Engineer: Which surface of the target does this nanobody cover?

Analyst: A patch of loops and adjoining helices on an HMA domain-containing protein from Sulfolobus acidocaldarius. Every structure and outcome here is computed, with no experimental confirmation.

Engineer: The target sequence is MDEFNKKEINNELRVMRFQVFDVECGNCVYKIKRALATLPDVVDINITPDFDNSKAVVILRYKGNLDKREIEEILKEISEESPYHEYKAVWES

The starting nanobody, numbered sequentially along its chain, is QVQLQESGGGLVQAGGSLRLSCAASGRITSRFAFGWFRQAPGKEREFVAAIKWSGSRTNYADSVKGRFTISRDNAKNTVYLQMNSLKPEDTAVYYCAAVDFSYNTDEFSYWGQGTQVTVSS

Structure prediction before any mutation:
Amino acid sequence: MDEFNKKEINNELRVMRFQVFDVECGNCVYKIKRALATLPDVVDINITPDFDNSKAVVILRYKGNLDKREIEEILKEISEESPYHEYKAVWES
Amino acid sequence: QVQLQESGGGLVQAGGSLRLSCAASGRITSRFAFGWFRQAPGKEREFVAAIKWSGSRTNYADSVKGRFTISRDNAKNTVYLQMNSLKPEDTAVYYCAAVDFSYNTDEFSYWGQGTQVTVSS
Repeated sequence: MDEFNKKEINNELRVMRFQVFDVECGNCVYKIKRALATLPDVVDINITPDFDNSKAVVILRYKGNLDKREIEEILKEISEESPYHEYKAVWES
Repeated sequence: QVQLQESGGGLVQAGGSLRLSCAASGRITSRFAFGWFRQAPGKEREFVAAIKWSGSRTNYADSVKGRFTISRDNAKNTVYLQMNSLKPEDTAVYYCAAVDFSYNTDEFSYWGQGTQVTVSS
């Protein structure tokens, strides 16, 4: 078997959890999920919406390094495409 | 179904103020958001301000931030746009719009007929 494939299997799986505000509908969830999927080394994206409170909980599973600033920047980009949505991540301390 | 009727447009001097109203008919729930858009002659329609019917969130275009205030009155089923420090550049037809998020969309789908605002120098 290829020895290089074994090295990639040993990458550490990490989890990032945050809330996103201004999430109003399924289309918001779809846009956010698509944008997050463009990030490098993301393995899984779980978004649990709470439309009554205009928010969603996001759980990302990923390998390698992922910076909170990258999340904030991608949310800013999709917000600029909307005349009225301002998606904002909120991090638990 | 929701119908929107704008009022309060007119002629005003630069530096003056004007308040637009958008009366909504039909069933309005907390899953609604309302917005104001404007279109000047020869220009694309542009976003001005938005408010969720719950009142919990407002957004403004940069060009009106600090001068315009969007608000709502639940009892009257009405959304307002208070426009202060008006400039000739604010001259446009102003449209009220609404979206019902329960239809799994975030695109405005209800529109009023528009009200003319003219700001003279």

What does F108→T do? This binder CDR3 residue rests against target Y84.

Analyst: It is predicted to improve binding and becomes the baseline. T108 hydrogen-bonds to Y84, which also gains contacts with binder A33, K52 and V99, though it loses those with D106. The smaller, polar side chain probably lets the tyrosine settle in.

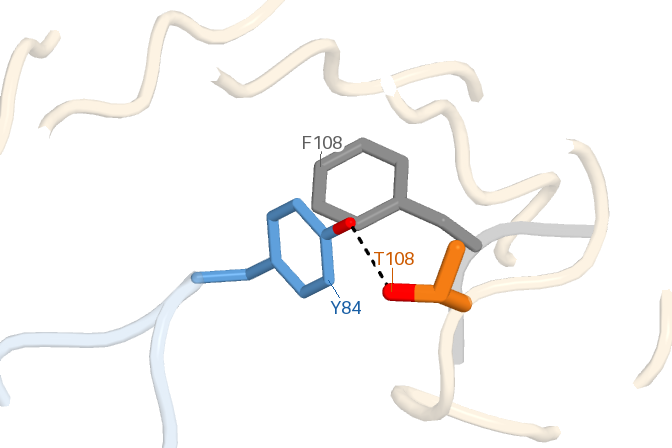
F108→T beside target Y84, with the old side chain gray, the new one orange and target residues blue. In every panel, a dashed line is a polar contact in that particular model; the text goes by what most predictions agree on, which may be fewer bonds.

Engineer: And G35→D in CDR1, where the glycine only grazes target Y84?

Analyst: Predicted affinity decreases, and the binder has no reliable placement. Burying a charge beside the ring may be costly.

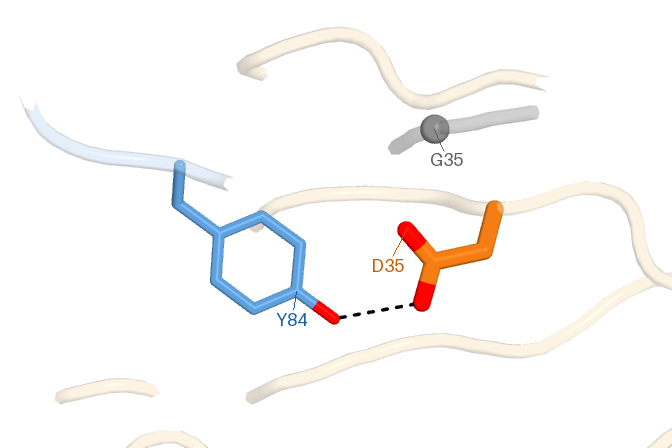
G35→D near target Y84.

Engineer: A97 in CDR3 also just brushes target Y84. How does A97→I fare?

Analyst: It is expected to be a much weaker binder, with an uncertain pose. There may be no room for a branched side chain.

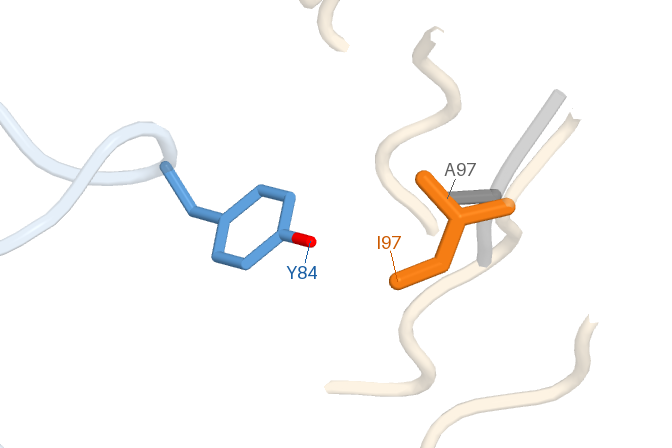
A97→I near target Y84.

Engineer: What about A33→L in CDR1? The alanine lies against target Y84.

Analyst: That is predicted to impair binding. Leucine still touches Y84, but binder A50 loses that contact, and K52 trades its hydrogen bond to the Y84 backbone for a salt bridge with target E24. The added bulk probably displaces the tyrosine.

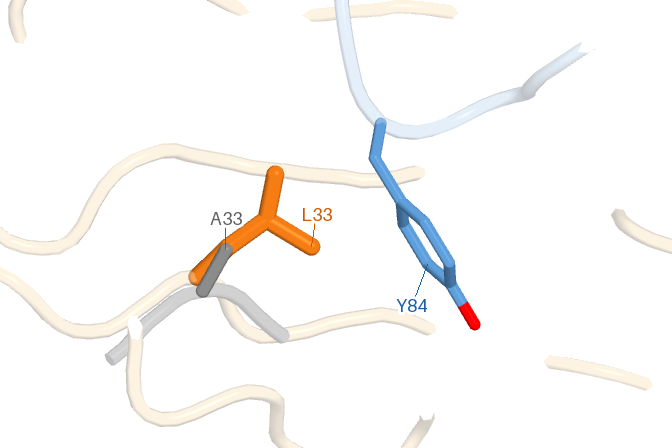
A33→L beside target Y84.

Engineer: Take A50→V with T108→V. A50 in CDR2 touches target Y84, and T108 hydrogen-bonds to it.

Analyst: Predicted affinity decreases. V50 keeps its contact, but V108 has no hydroxyl for the bond and hardly reaches Y84. Binder A33 loses Y84, and F37 loses target P83. Crowding or the missing bond could be responsible.

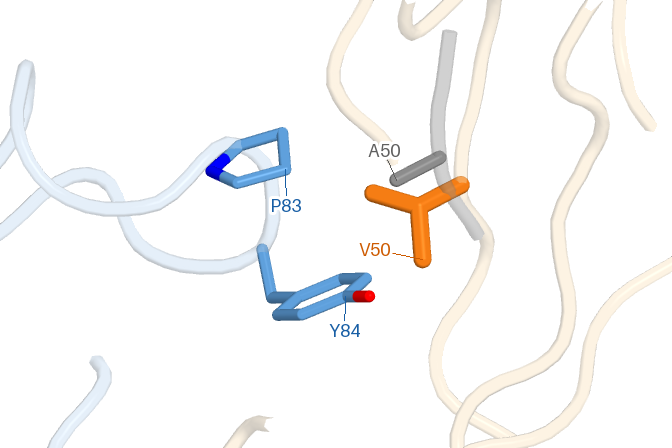
A50→V with target P83 and Y84.

Engineer: How about A33→N with T105→V? A33 contacts target Y84, while T105 in CDR3 skims target C25 and N27.

Analyst: The pair is predicted to impair binding severely and gives no dependable pose. Like leucine, asparagine may crowd position 33, but the two edits cannot be separated.

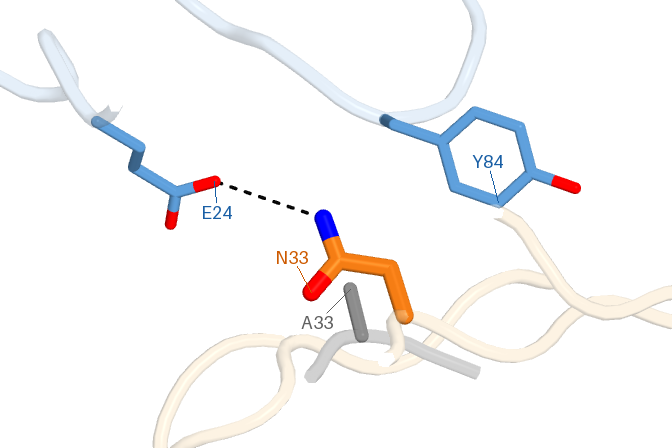
A33→N with target E24 and Y84.

Engineer: N59 in CDR2 hydrogen-bonds to the backbone of target P83 and Y84, and A98 in CDR3 grazes Y84. What follows from N59→Y with A98→L?

Analyst: Predicted affinity decreases sharply, leaving the placement unclear. Tyrosine may fit poorly against that backbone, or leucine may distort the base of CDR3.

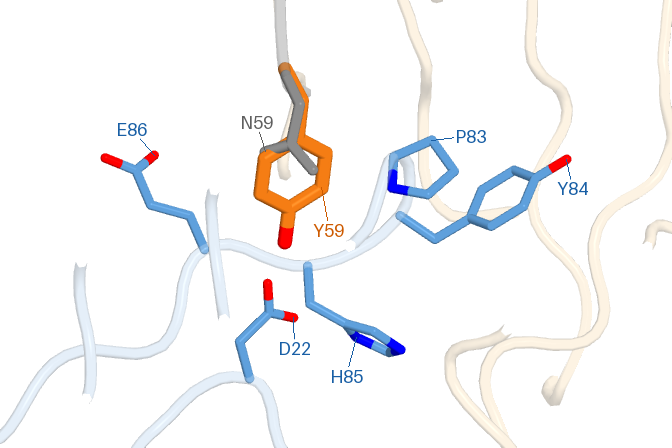
N59→Y laid onto the earlier pose, with target D22 and P83 through E86.

Engineer: Consider A50→Y with D106→I. A50 touches target Y84. D106 in CDR3 hydrogen-bonds to target N27 and H85 and forms a salt bridge with target K31.

Analyst: This variant is expected to be a far weaker binder, and its pose is unresolved. Isoleucine cannot make those polar bonds, and a ring at 50 may collide with Y84.

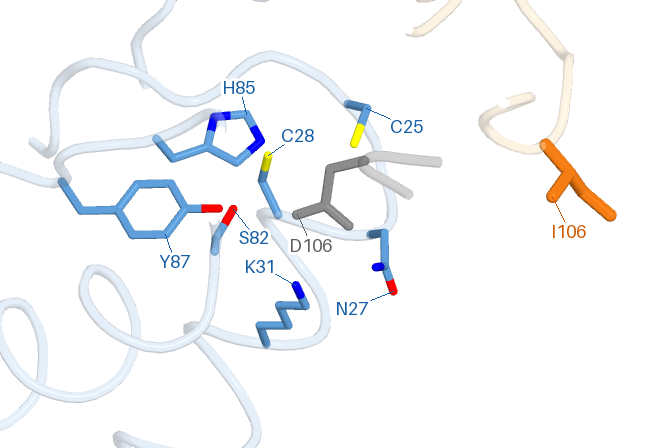
D106→I laid onto the earlier pose, with target residues including N27, K31 and H85.

Engineer: What of N104→L with D106→E? N104 in CDR3 hydrogen-bonds to the backbone of target G26, and D106 holds target N27, K31 and H85.

Analyst: Together they are predicted to impair binding. E106 keeps those partners and adds a hydrogen bond to target Y87. L104 touches target F51 but gives up G26, and binder R31 loses its bond to the backbone of target E24. The lost backbone bonds may outweigh the gains.

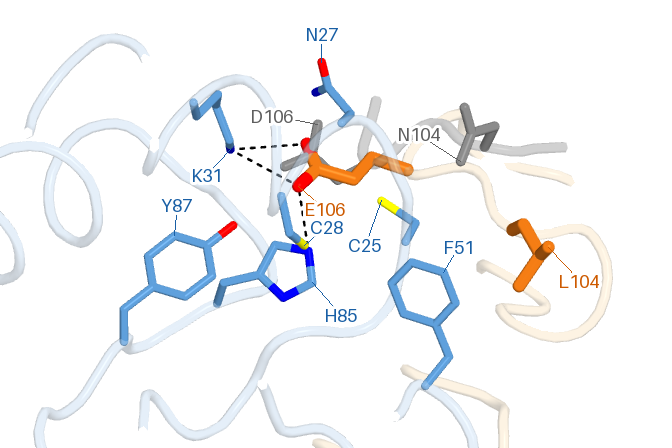
N104→L and D106→E with target residues including N27, K31, F51, H85 and Y87.

Engineer: And N59→D with V99→L? N59 bonds to the target backbone at P83 and Y84, and V99 in CDR3 leans on Y84.

Analyst: Predicted affinity decreases greatly, with no trustworthy pose. Aspartate cannot donate hydrogen bonds and may repel target E86, while leucine could crowd Y84.

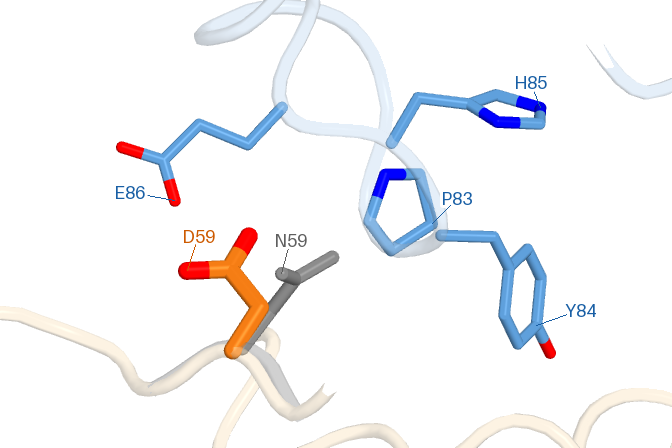
N59→D laid onto the earlier pose, with target P83 through E86.

Engineer: Suppose A98→R accompanies D106→E. A98 has slight contact with target Y84, and D106 engages target N27, K31 and H85.

Analyst: That is predicted to impair binding heavily, and no clear arrangement emerges. E106 keeps its partners when paired with L104, so I suspect the bulky, charged arginine, though neither edit appears alone.

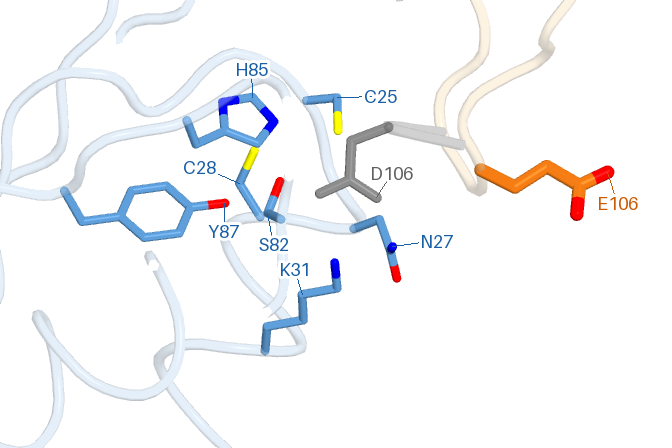
D106→E laid onto the earlier pose, with target residues including N27, K31 and H85.

Engineer: What happens with V99→A and T108→F? V99 touches target Y84, and T108 hydrogen-bonds to it.

Analyst: The variant is expected to be a weaker binder, with a doubtful pose. It reverses the helpful threonine edit, and alanine probably offers the ring less support.

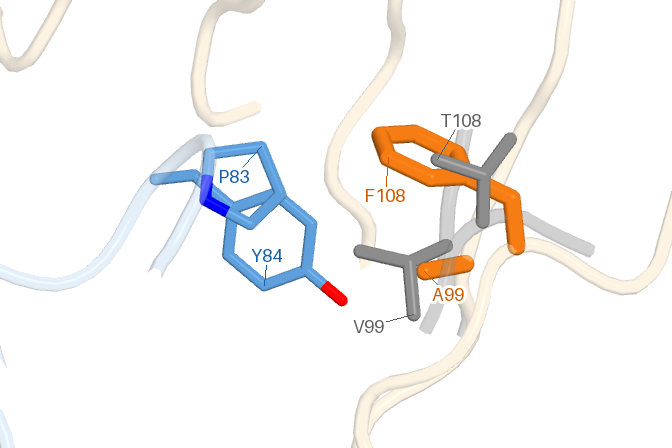
V99→A and T108→F with target P83 and Y84.

Engineer: Take R57→A with N59→K, both in CDR2. R57 forms a salt bridge with target D22, and N59 bonds to the backbone of target P83 and Y84.

Analyst: Predicted affinity increases, and both edits join the baseline. A57 makes no lasting contact, but K59 forms a salt bridge with target E86 and hydrogen-bonds to the backbone of target S79, S82 and H85. Binder K52 regains its salt bridge with target E24. Lysine's reach and charge plausibly suit these oxygens, though its contribution is not isolated.

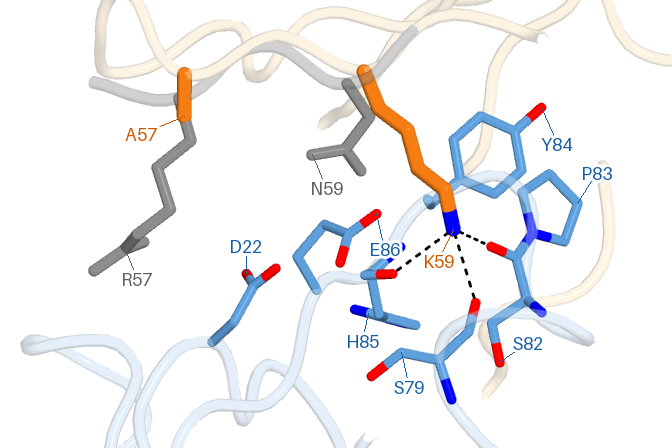
R57→A and N59→K with target residues including D22, S79, S82, H85 and E86.

Engineer: What about S56→G with N104→D? S56 in CDR2 has no persistent target contact, and N104 bonds to the backbone of target G26.

Analyst: The pair is predicted to improve binding, so both are carried forward. G56 stays clear of the target and D104 keeps the G26 bond, so the contacts do not explain the gain.

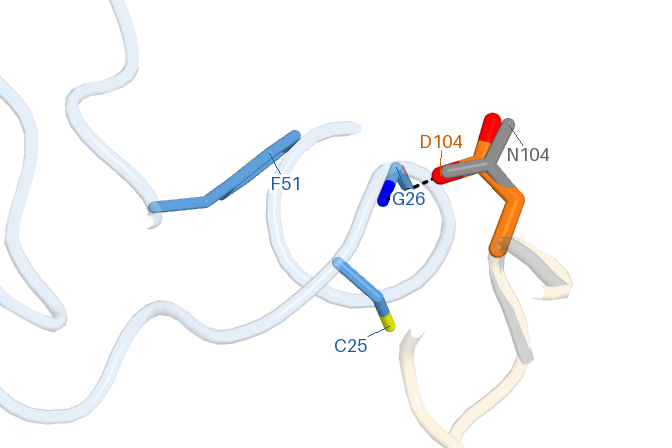
N104→D with target C25, G26 and F51.

Engineer: F101 in CDR3 lies against target E24, Y84 and H85, and T108 bonds to Y84. How do F101→Y and T108→F fare?

Analyst: Predicted affinity decreases steeply. Y101 keeps those contacts and adds a hydrogen bond to E24, while F108 replaces the bond to Y84 with packing against it and target P83. Binder F37, A50 and D106 lose contact with target P83, Y84 and C25 respectively, suggesting that the larger side chains shift the fit.

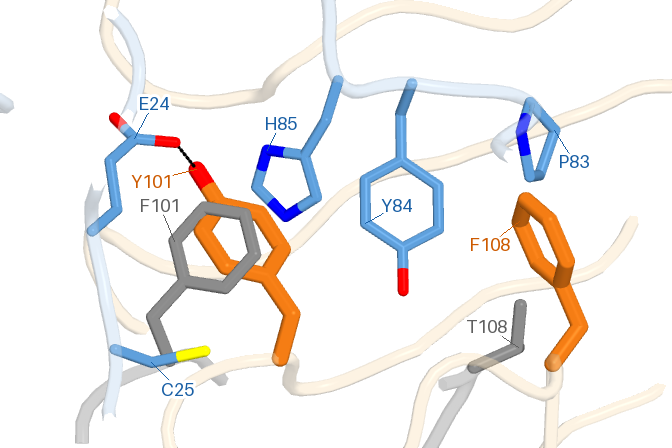
F101→Y and T108→F with target E24, C25, P83, Y84 and H85.

Engineer: And F101→Y with V99→L? Both old residues touch target Y84, and F101 also meets target E24 and H85.

Analyst: This is expected to be a much weaker binder. L99 still touches Y84 and Y101 hydrogen-bonds to its backbone, but binder D106 loses its packing against target C25 and H85. Both Y101 variants disturb D106, which may implicate the hydroxyl, although L99 also appears in another poor variant.

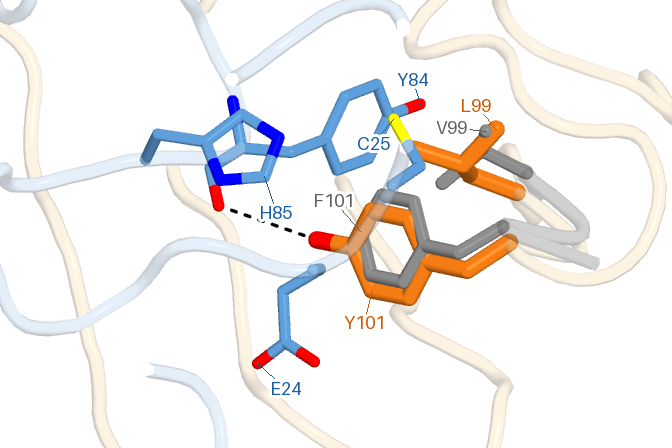
V99→L and F101→Y with target E24, C25, Y84 and H85.

Engineer: What does G35→I do with F101→W? G35 grazes target Y84, and F101 contacts target E24, Y84 and H85.

Analyst: It is predicted to impair binding greatly, with no convincing pose. Either edit could overfill the space around Y84.

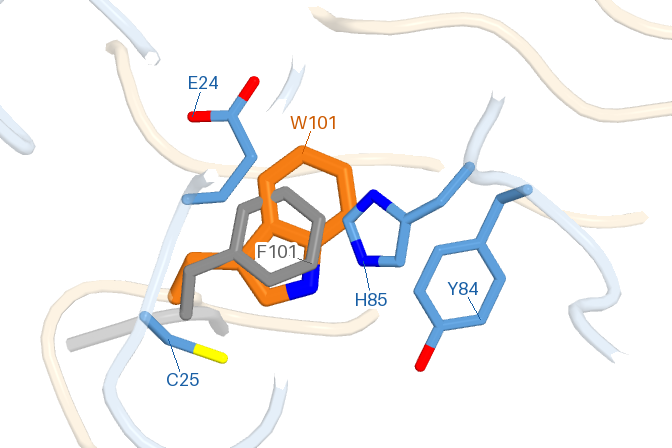
F101→W with target E24, C25, Y84 and H85.

Engineer: Which design comes out best overall?

Analyst: The baseline carrying S56→G, R57→A, N59→K, N104→D and F108→T. It is expected to be a much stronger binder than the start, with moderate confidence in its modelled interface. Its sequence is QVQLQESGGGLVQAGGSLRLSCAASGRITSRFAFGWFRQAPGKEREFVAAIKWSGGATKYADSVKGRFTISRDNAKNTVYLQMNSLKPEDTAVYYCAAVDFSYDTDETSYWGQGTQVTVSS

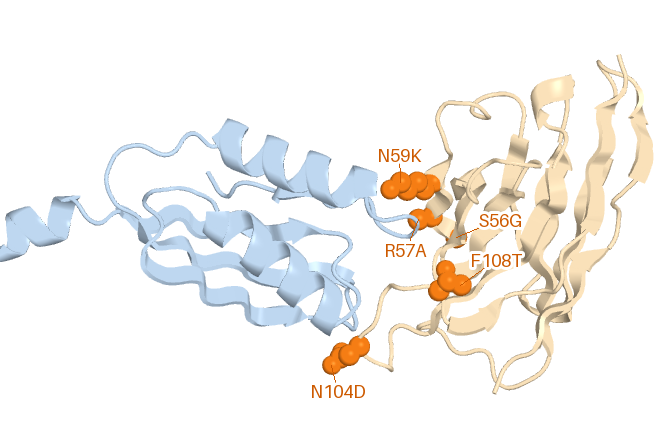
The whole final complex, with the target pale blue, the binder pale orange and side chains that differ from the start as orange spheres.

Engineer: So what does this target want from a binder?

Analyst: The predictions favor a snug pocket for target Y84, lined by binder A33, A50, V99 and F101, with T108 supplying a hydrogen bond and framework F37 and F47 supporting target P83.

Around that pocket they favor complementary charges: binder K52 for target D22 and E24, K59 for target E86 and the nearby backbone, and D106 for target N27, K31 and H85. Binder D104 and R31 add hydrogen bonds to the backbone of target G26 and E24.

They disfavor enlarging binder positions 33, 35 and 97 and restoring phenylalanine at 108. Extra bulk at 50, 98, 99 or 101, aspartate or tyrosine at 59, and hydrophobic residues at 104 or 106 also look best avoided, though that evidence comes only from paired edits.